# Mutational analysis of a helical minibinder against odorant binding protein 17

The starting design was a 69-residue minibinder that rested two helices against a largely helical surface of odorant binding protein 17 from Polyphaga.

Target sequence: MKFLVVAACVLLTVQALTDEQREKLKEHSTACAKSTGVDPEAIANAKKGTFSDDEKFKDYLFCVSKKIGFQNEAGEIQKDVVKQKATVALKDEKLVDEIIKKCAVVKDTPQNTAFEVAKCYYENNAKHSSLV

Starting binder sequence: SMDDIIEKILKYLISIADRIQDRLIRMYKNSPGNDGKREILLELIFTTVELLDFLESKLQDVKKRKANQ

Co-folded model of the target and the binder:
């Protein structure tokens, strides 16, 4: 039996354990990976704490950021949306407020903003969960 | 305790999902120029990304609960 068929069956069986926010993020992430051409290994590594400074990875993060409403087309951070979605993920509104205060800082480009915010969020929560 | 058992189960599931993800990424990198296969692999890779994020979140929930006891 091919590994791909077995892996698909296992992953589909356990996918019912995830929530709707994560399912939507998967759809956005897949679409943005296709449009930017980012290596999916960069996304997997970022979830584990290794943030590549690759240009396609930053483009990917900005693409996802726009789809989930964290940034608008001009790259401006939508803190109300960030707070809503981060609170669902962390279930700790006080921690979310602290992370937004420290991390929601606009940089020289929308891509660099997306990158630095994502990295800062990862580094400042004990769950090491990612919004993007 | 129940939380100790849950923690062990979550760590085991994370280990399995992580090994599957590593294999899928290797297959993706070794499958140039075939959009159909690469697209399927990409979908599966992102499924593992979100599953691992979910499992890690649940693991941290258990660790936080144990630390508050």

Binder helix 1 covered target F3, P40 and E41 and formed salt bridges from D18 to target K48 and from K29 to target D39 and E41. On helix 2, L42 lay against target A33, K34 and P40, while F46 nestled among target S29, T30, A33, I43 and Y60. All structures and outcomes were computed, and none was checked by experiment. Mutations refer to the binder, and each variant was built from and compared with the incumbent, the best design up to that point.

1. L13Q+F54I scored above the starting design and became the incumbent. On helix 2, the smaller I54 kept the phenylalanine's contacts with target L17, T18 and R22, suggesting that this patch did not require a ring. Position 13 had no lasting target contact before or after, and neither mutation could be credited alone.

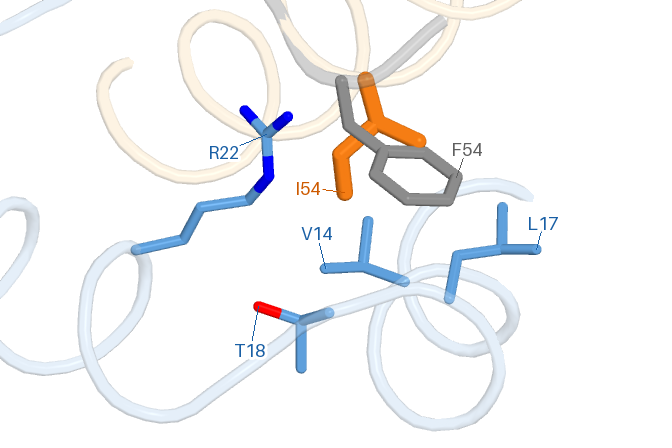
F54I is shown with target V14, L17, T18 and R22, with the old side chain gray, the new one orange and target residues blue. Dashes in these pictures mark polar contacts in a single prediction; a bond that most other predictions lack is treated as absent in the text.

2. R23K+V49A had a strongly negative predicted effect. K23 lost the arginine's contact with target F3, and A49 only grazed target K47, where valine had fitted. The binder moved, and its I20, L24 and M27 also left target F3, so both helices may have lost useful packing.

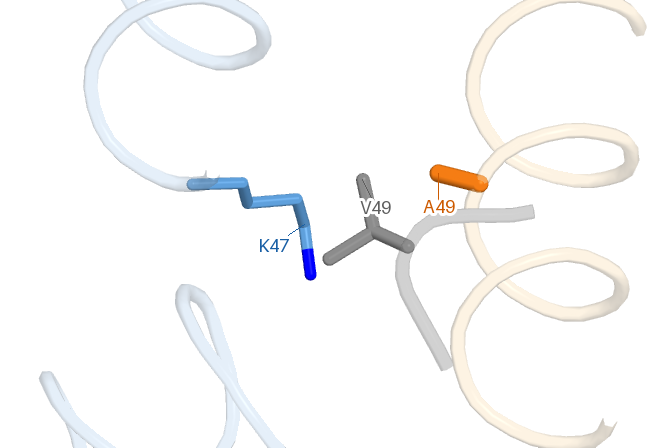
V49A is shown beside target K47.

3. L24I+L42R+S57T+K58P scored far below the incumbent. R42 hydrogen-bonded to the backbone of target A33 and V38, but the binder settled differently, and I24 and its neighbours came away from target F3. Positions 57 and 58 lost marginal contacts, and proline may have disturbed helix 2.

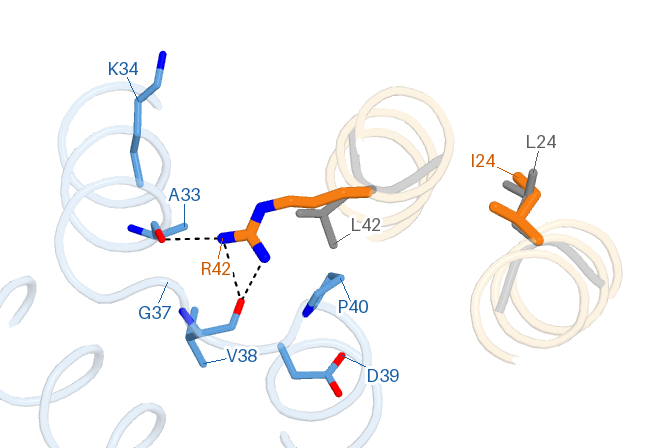
L42R and L24I are shown with target A33, V38 and P40, with the old binder laid onto the new pose.

4. With D18N+K29L+L42F+S57I, the modelled interface deteriorated sharply. The binder could not be placed reliably, leaving its new contacts unknown. Removing the charges that had paired with target K48, D39 and E41 was a plausible cause, as was extra bulk beside target A33 and P40.

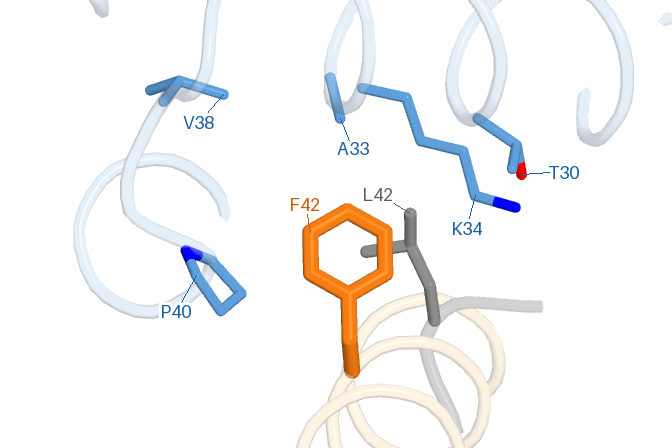
L42F is shown with target A33, K34 and P40.

5. Y28W+E39D+L44F+Q60W improved the modelled interface, and all four mutations were carried forward. W28 extended from target P40 to target D39, and F44 reached target A7 as well as L11. Binder D39 preserved the salt bridge to target K34, while W60 met target K127 but no longer A126. The larger rings may have buried more surface, although their contributions were not separated.

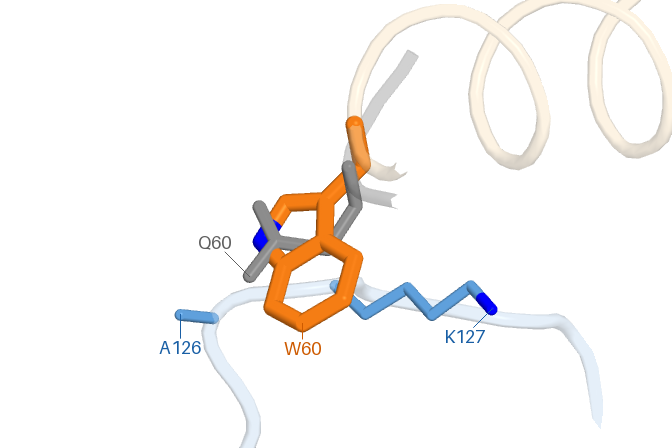
Q60W is shown beside target A126 and K127.

6. L24K+I25V+E43Q+L51I fell far below the new incumbent. K24 gave up the leucine's contact with target F3, a nonpolar partner poorly suited to a charged group. V25 still met target E41, but Q43 and I51 only brushed target T30 and V14, respectively. The binder shifted, and its D18 lost the bridge to target K48.

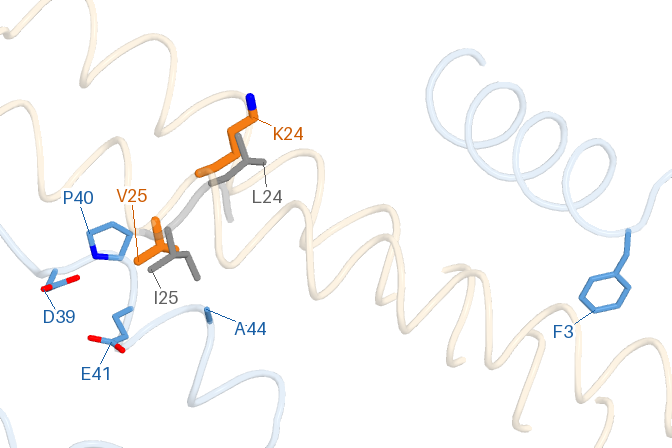
I25V and L24K are shown with target F3, P40 and E41.

7. The predicted effect of R23G+W28F+F44Y+D61N was negative. F28 retained target P40 but not target D39, Y44 left target A7 and L11, and N61 lost the salt bridge to target K127. Position 23 had offered little contact, though glycine may have loosened helix 1.

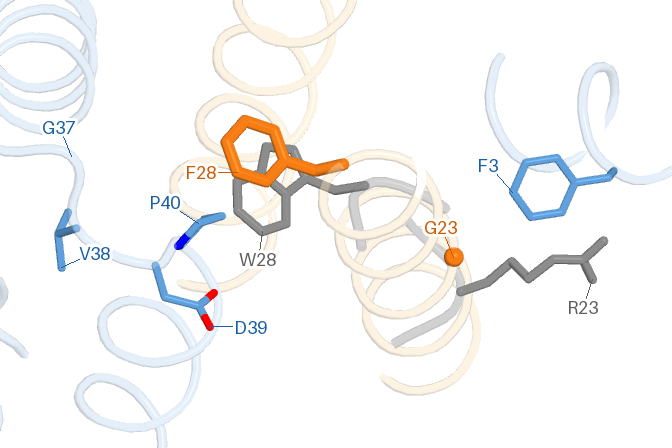
W28F and R23G are shown with target F3, D39 and P40.

8. W28A+L42K+E50L+D53V scored far below the incumbent and yielded no dependable binding geometry. The mutations replaced large nonpolar groups around target P40, along with the acidic side chains that had bonded to target T18, R22 and S130. Any of these losses could have mattered.

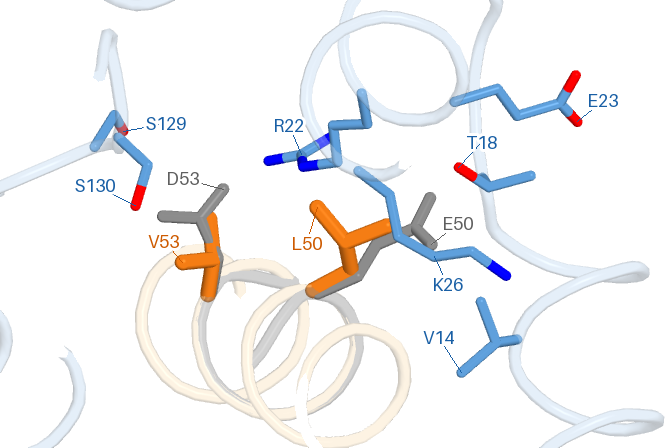
D53V and E50L are shown near target T18, R22 and S130, with the variant laid onto the earlier design's pose.

9. D18M+L42F caused a large deterioration in the modelled interface. M18 still touched target K48 but could not pair with its charge. F42 kept target A33 and P40 while losing K34, and binder K29 lost its bridge to target D39. Weaker charge pairing or an awkward fit of the ring could have explained the drop.

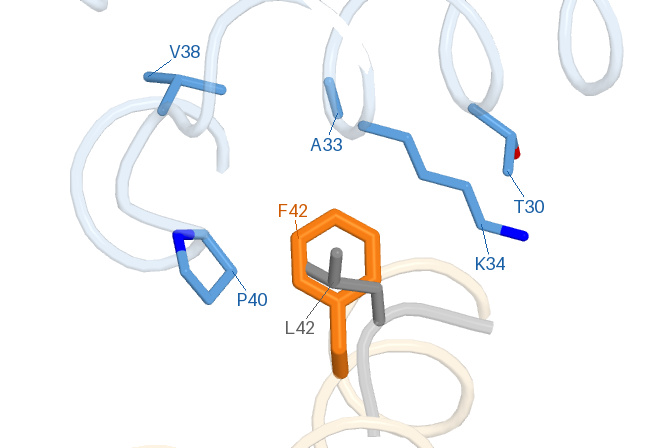
L42F is shown among target T30, A33, K34, V38 and P40.

10. R23I+E50M scored about level with the incumbent, which was retained. I23 made closer contact with target F3 as binder L24 and M27 withdrew from it. M50 exchanged a hydrogen bond to target T18 for packing along target T18, R22, E23 and K26. Gains and losses may have cancelled.

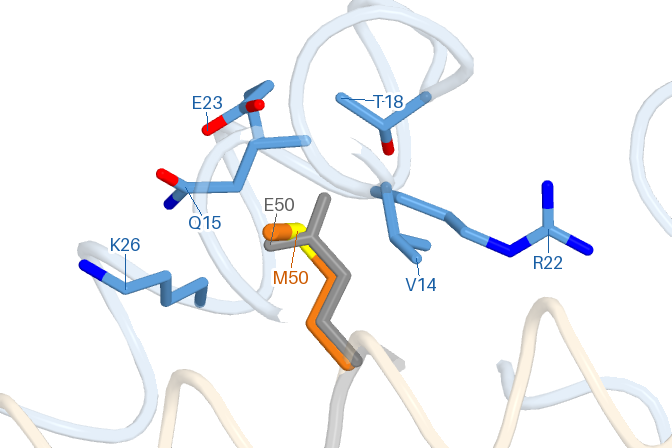
E50M is shown with target T18, R22, E23 and K26.

11. For D39K+E43L+F44Y+W60L, the predicted effect was strongly negative. Binder K39 placed a positive charge beside target K34, turning a salt bridge into a likely repulsion. L43 lost target T30 and Y44 lost target A7 and L11, whereas L60 stayed against target K127.

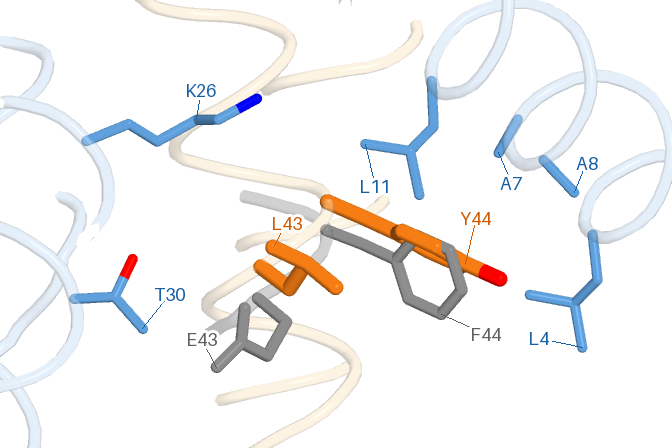
F44Y and E43L are shown with target A7, L11 and T30.

12. L24Y+F46H+T47M+V49E scored far below the incumbent. The more polar H46 left the phenylalanine's site around target A33, I43 and Y60 and lay against target K26. Y24 and M47 had no persistent partners in the repositioned binder. A new salt bridge from E49 to target K47 evidently did not compensate.

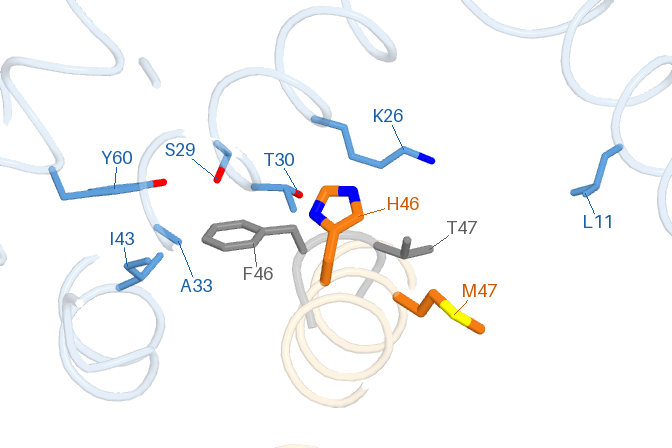
F46H and T47M are shown with target L11, K26, A33, I43 and Y60.

13. The modelled interface deteriorated severely with I25L+L42A. L25 maintained contact with target E41, but A42 lost target A33 and K34 and scarcely reached P40. This pointed to the shortened side chain at position 42, although helix 1 also lost contacts with target F3 and V6.

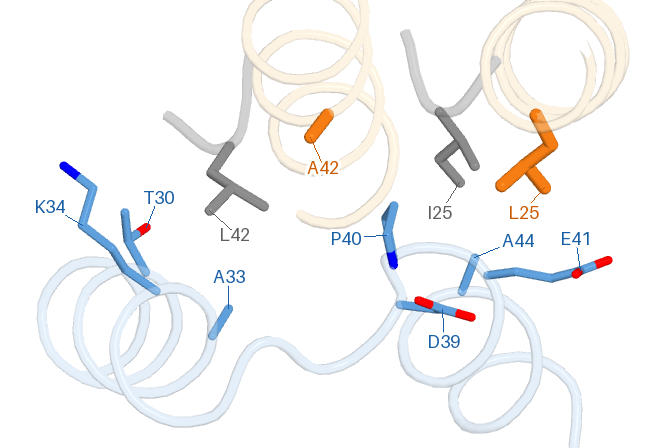
I25L and L42A are shown with target A33, K34, P40 and E41.

14. L42E+L51N scored below the incumbent. Where L51 had met target V10 and V14, N51 kept V14 and hydrogen-bonded to target Q15 and the backbone of target L11. E42 retained only a glancing contact with target P40, and the lost packing may have outweighed the new bonds.

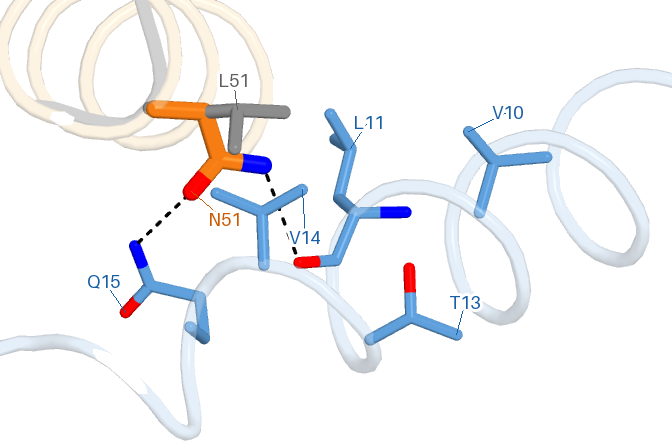
L51N is shown with target V10, L11, V14 and Q15.

15. E43D+F44L+E50D+D61T had a negative predicted effect. D50 formed a salt bridge with target R22 but relinquished target V14 and T18. D43 made only faint contacts, L44 left target A7 and L11, and T61 lost the bridge to target K127. Together, the smaller side chains appeared to cover the target less well.

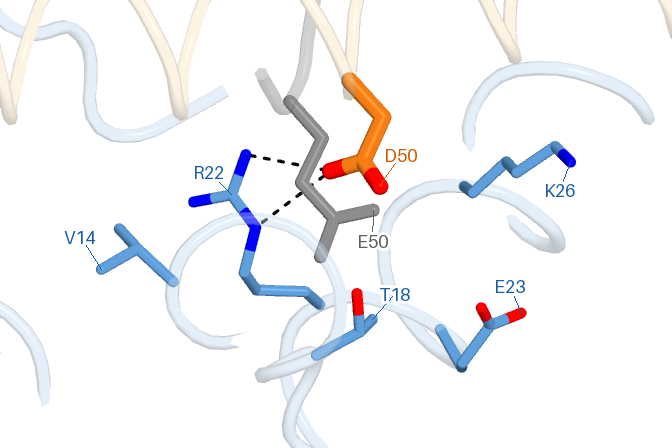
E50D is shown with target V14, T18 and R22.

16. L42E+F46G+S57D+W60L came in far below the incumbent. G46 vacated the site beside target I43 and Y60, and E42 held only target P40. D57 traded a hydrogen bond to target K127 for a salt bridge to target R22, while L60 remained on target K127. Loss of nonpolar packing on helix 2 was the likeliest explanation.

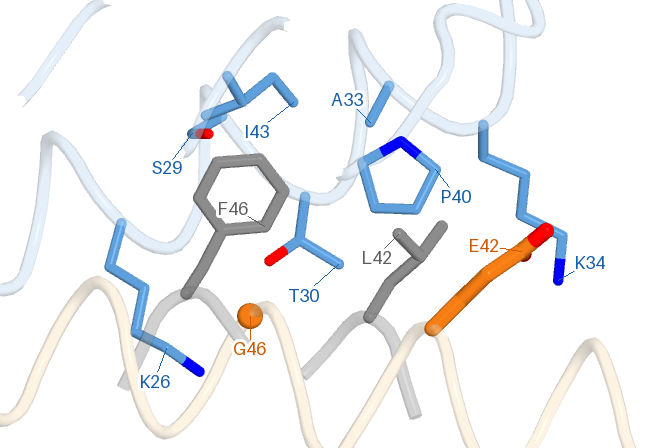
F46G and L42E are shown with target S29, T30, A33, P40 and I43.

The best design overall was variant 5, which carried L13Q+Y28W+E39D+L44F+F54I+Q60W. It scored above the starting design, and its interface was predicted with confidence.

Final binder sequence: SMDDIIEKILKYQISIADRIQDRLIRMWKNSPGNDGKRDILLEFIFTTVELLDILESKLWDVKKRKANQ

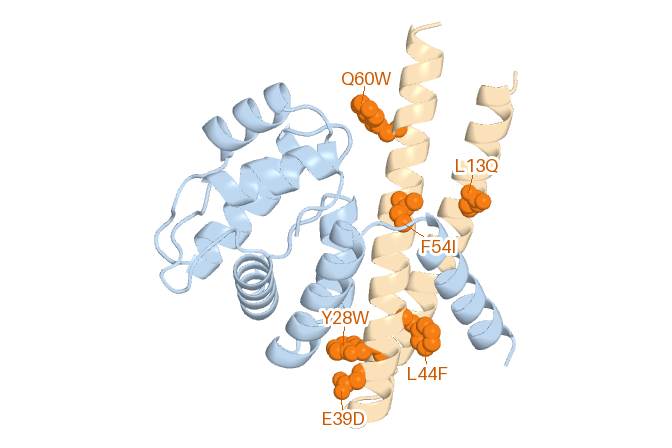
The final complex is shown with the target pale blue, the binder pale orange and side chains that differ from the start as orange spheres.

Because mutations always came in groups, preferences at single positions remained inferences. The predictions favored a nonpolar centre on binder helix 2, with leucine at 42 against target A33 and P40 and phenylalanine at 46 against target I43 and Y60. Every variant that replaced either scored lower. Around this centre, they favored binder L24 at target F3, W28 at target P40, F44 at target A7 and L11, and V49 at target K47. They also favored complementary charges: acids at binder 18, 39, 53 and 61 facing target K48, K34, R22 and K127, respectively, and lysine at binder 29 facing target D39 and E41. Binder positions 23 and 50 tolerated isoleucine and methionine together. The changes to avoid, by these predictions, were a smaller, aromatic or charged residue at 42, loss of the phenyl ring at 46, tyrosine at 44, a positive charge beside target K34, and new polar bonds gained at the expense of the central packing.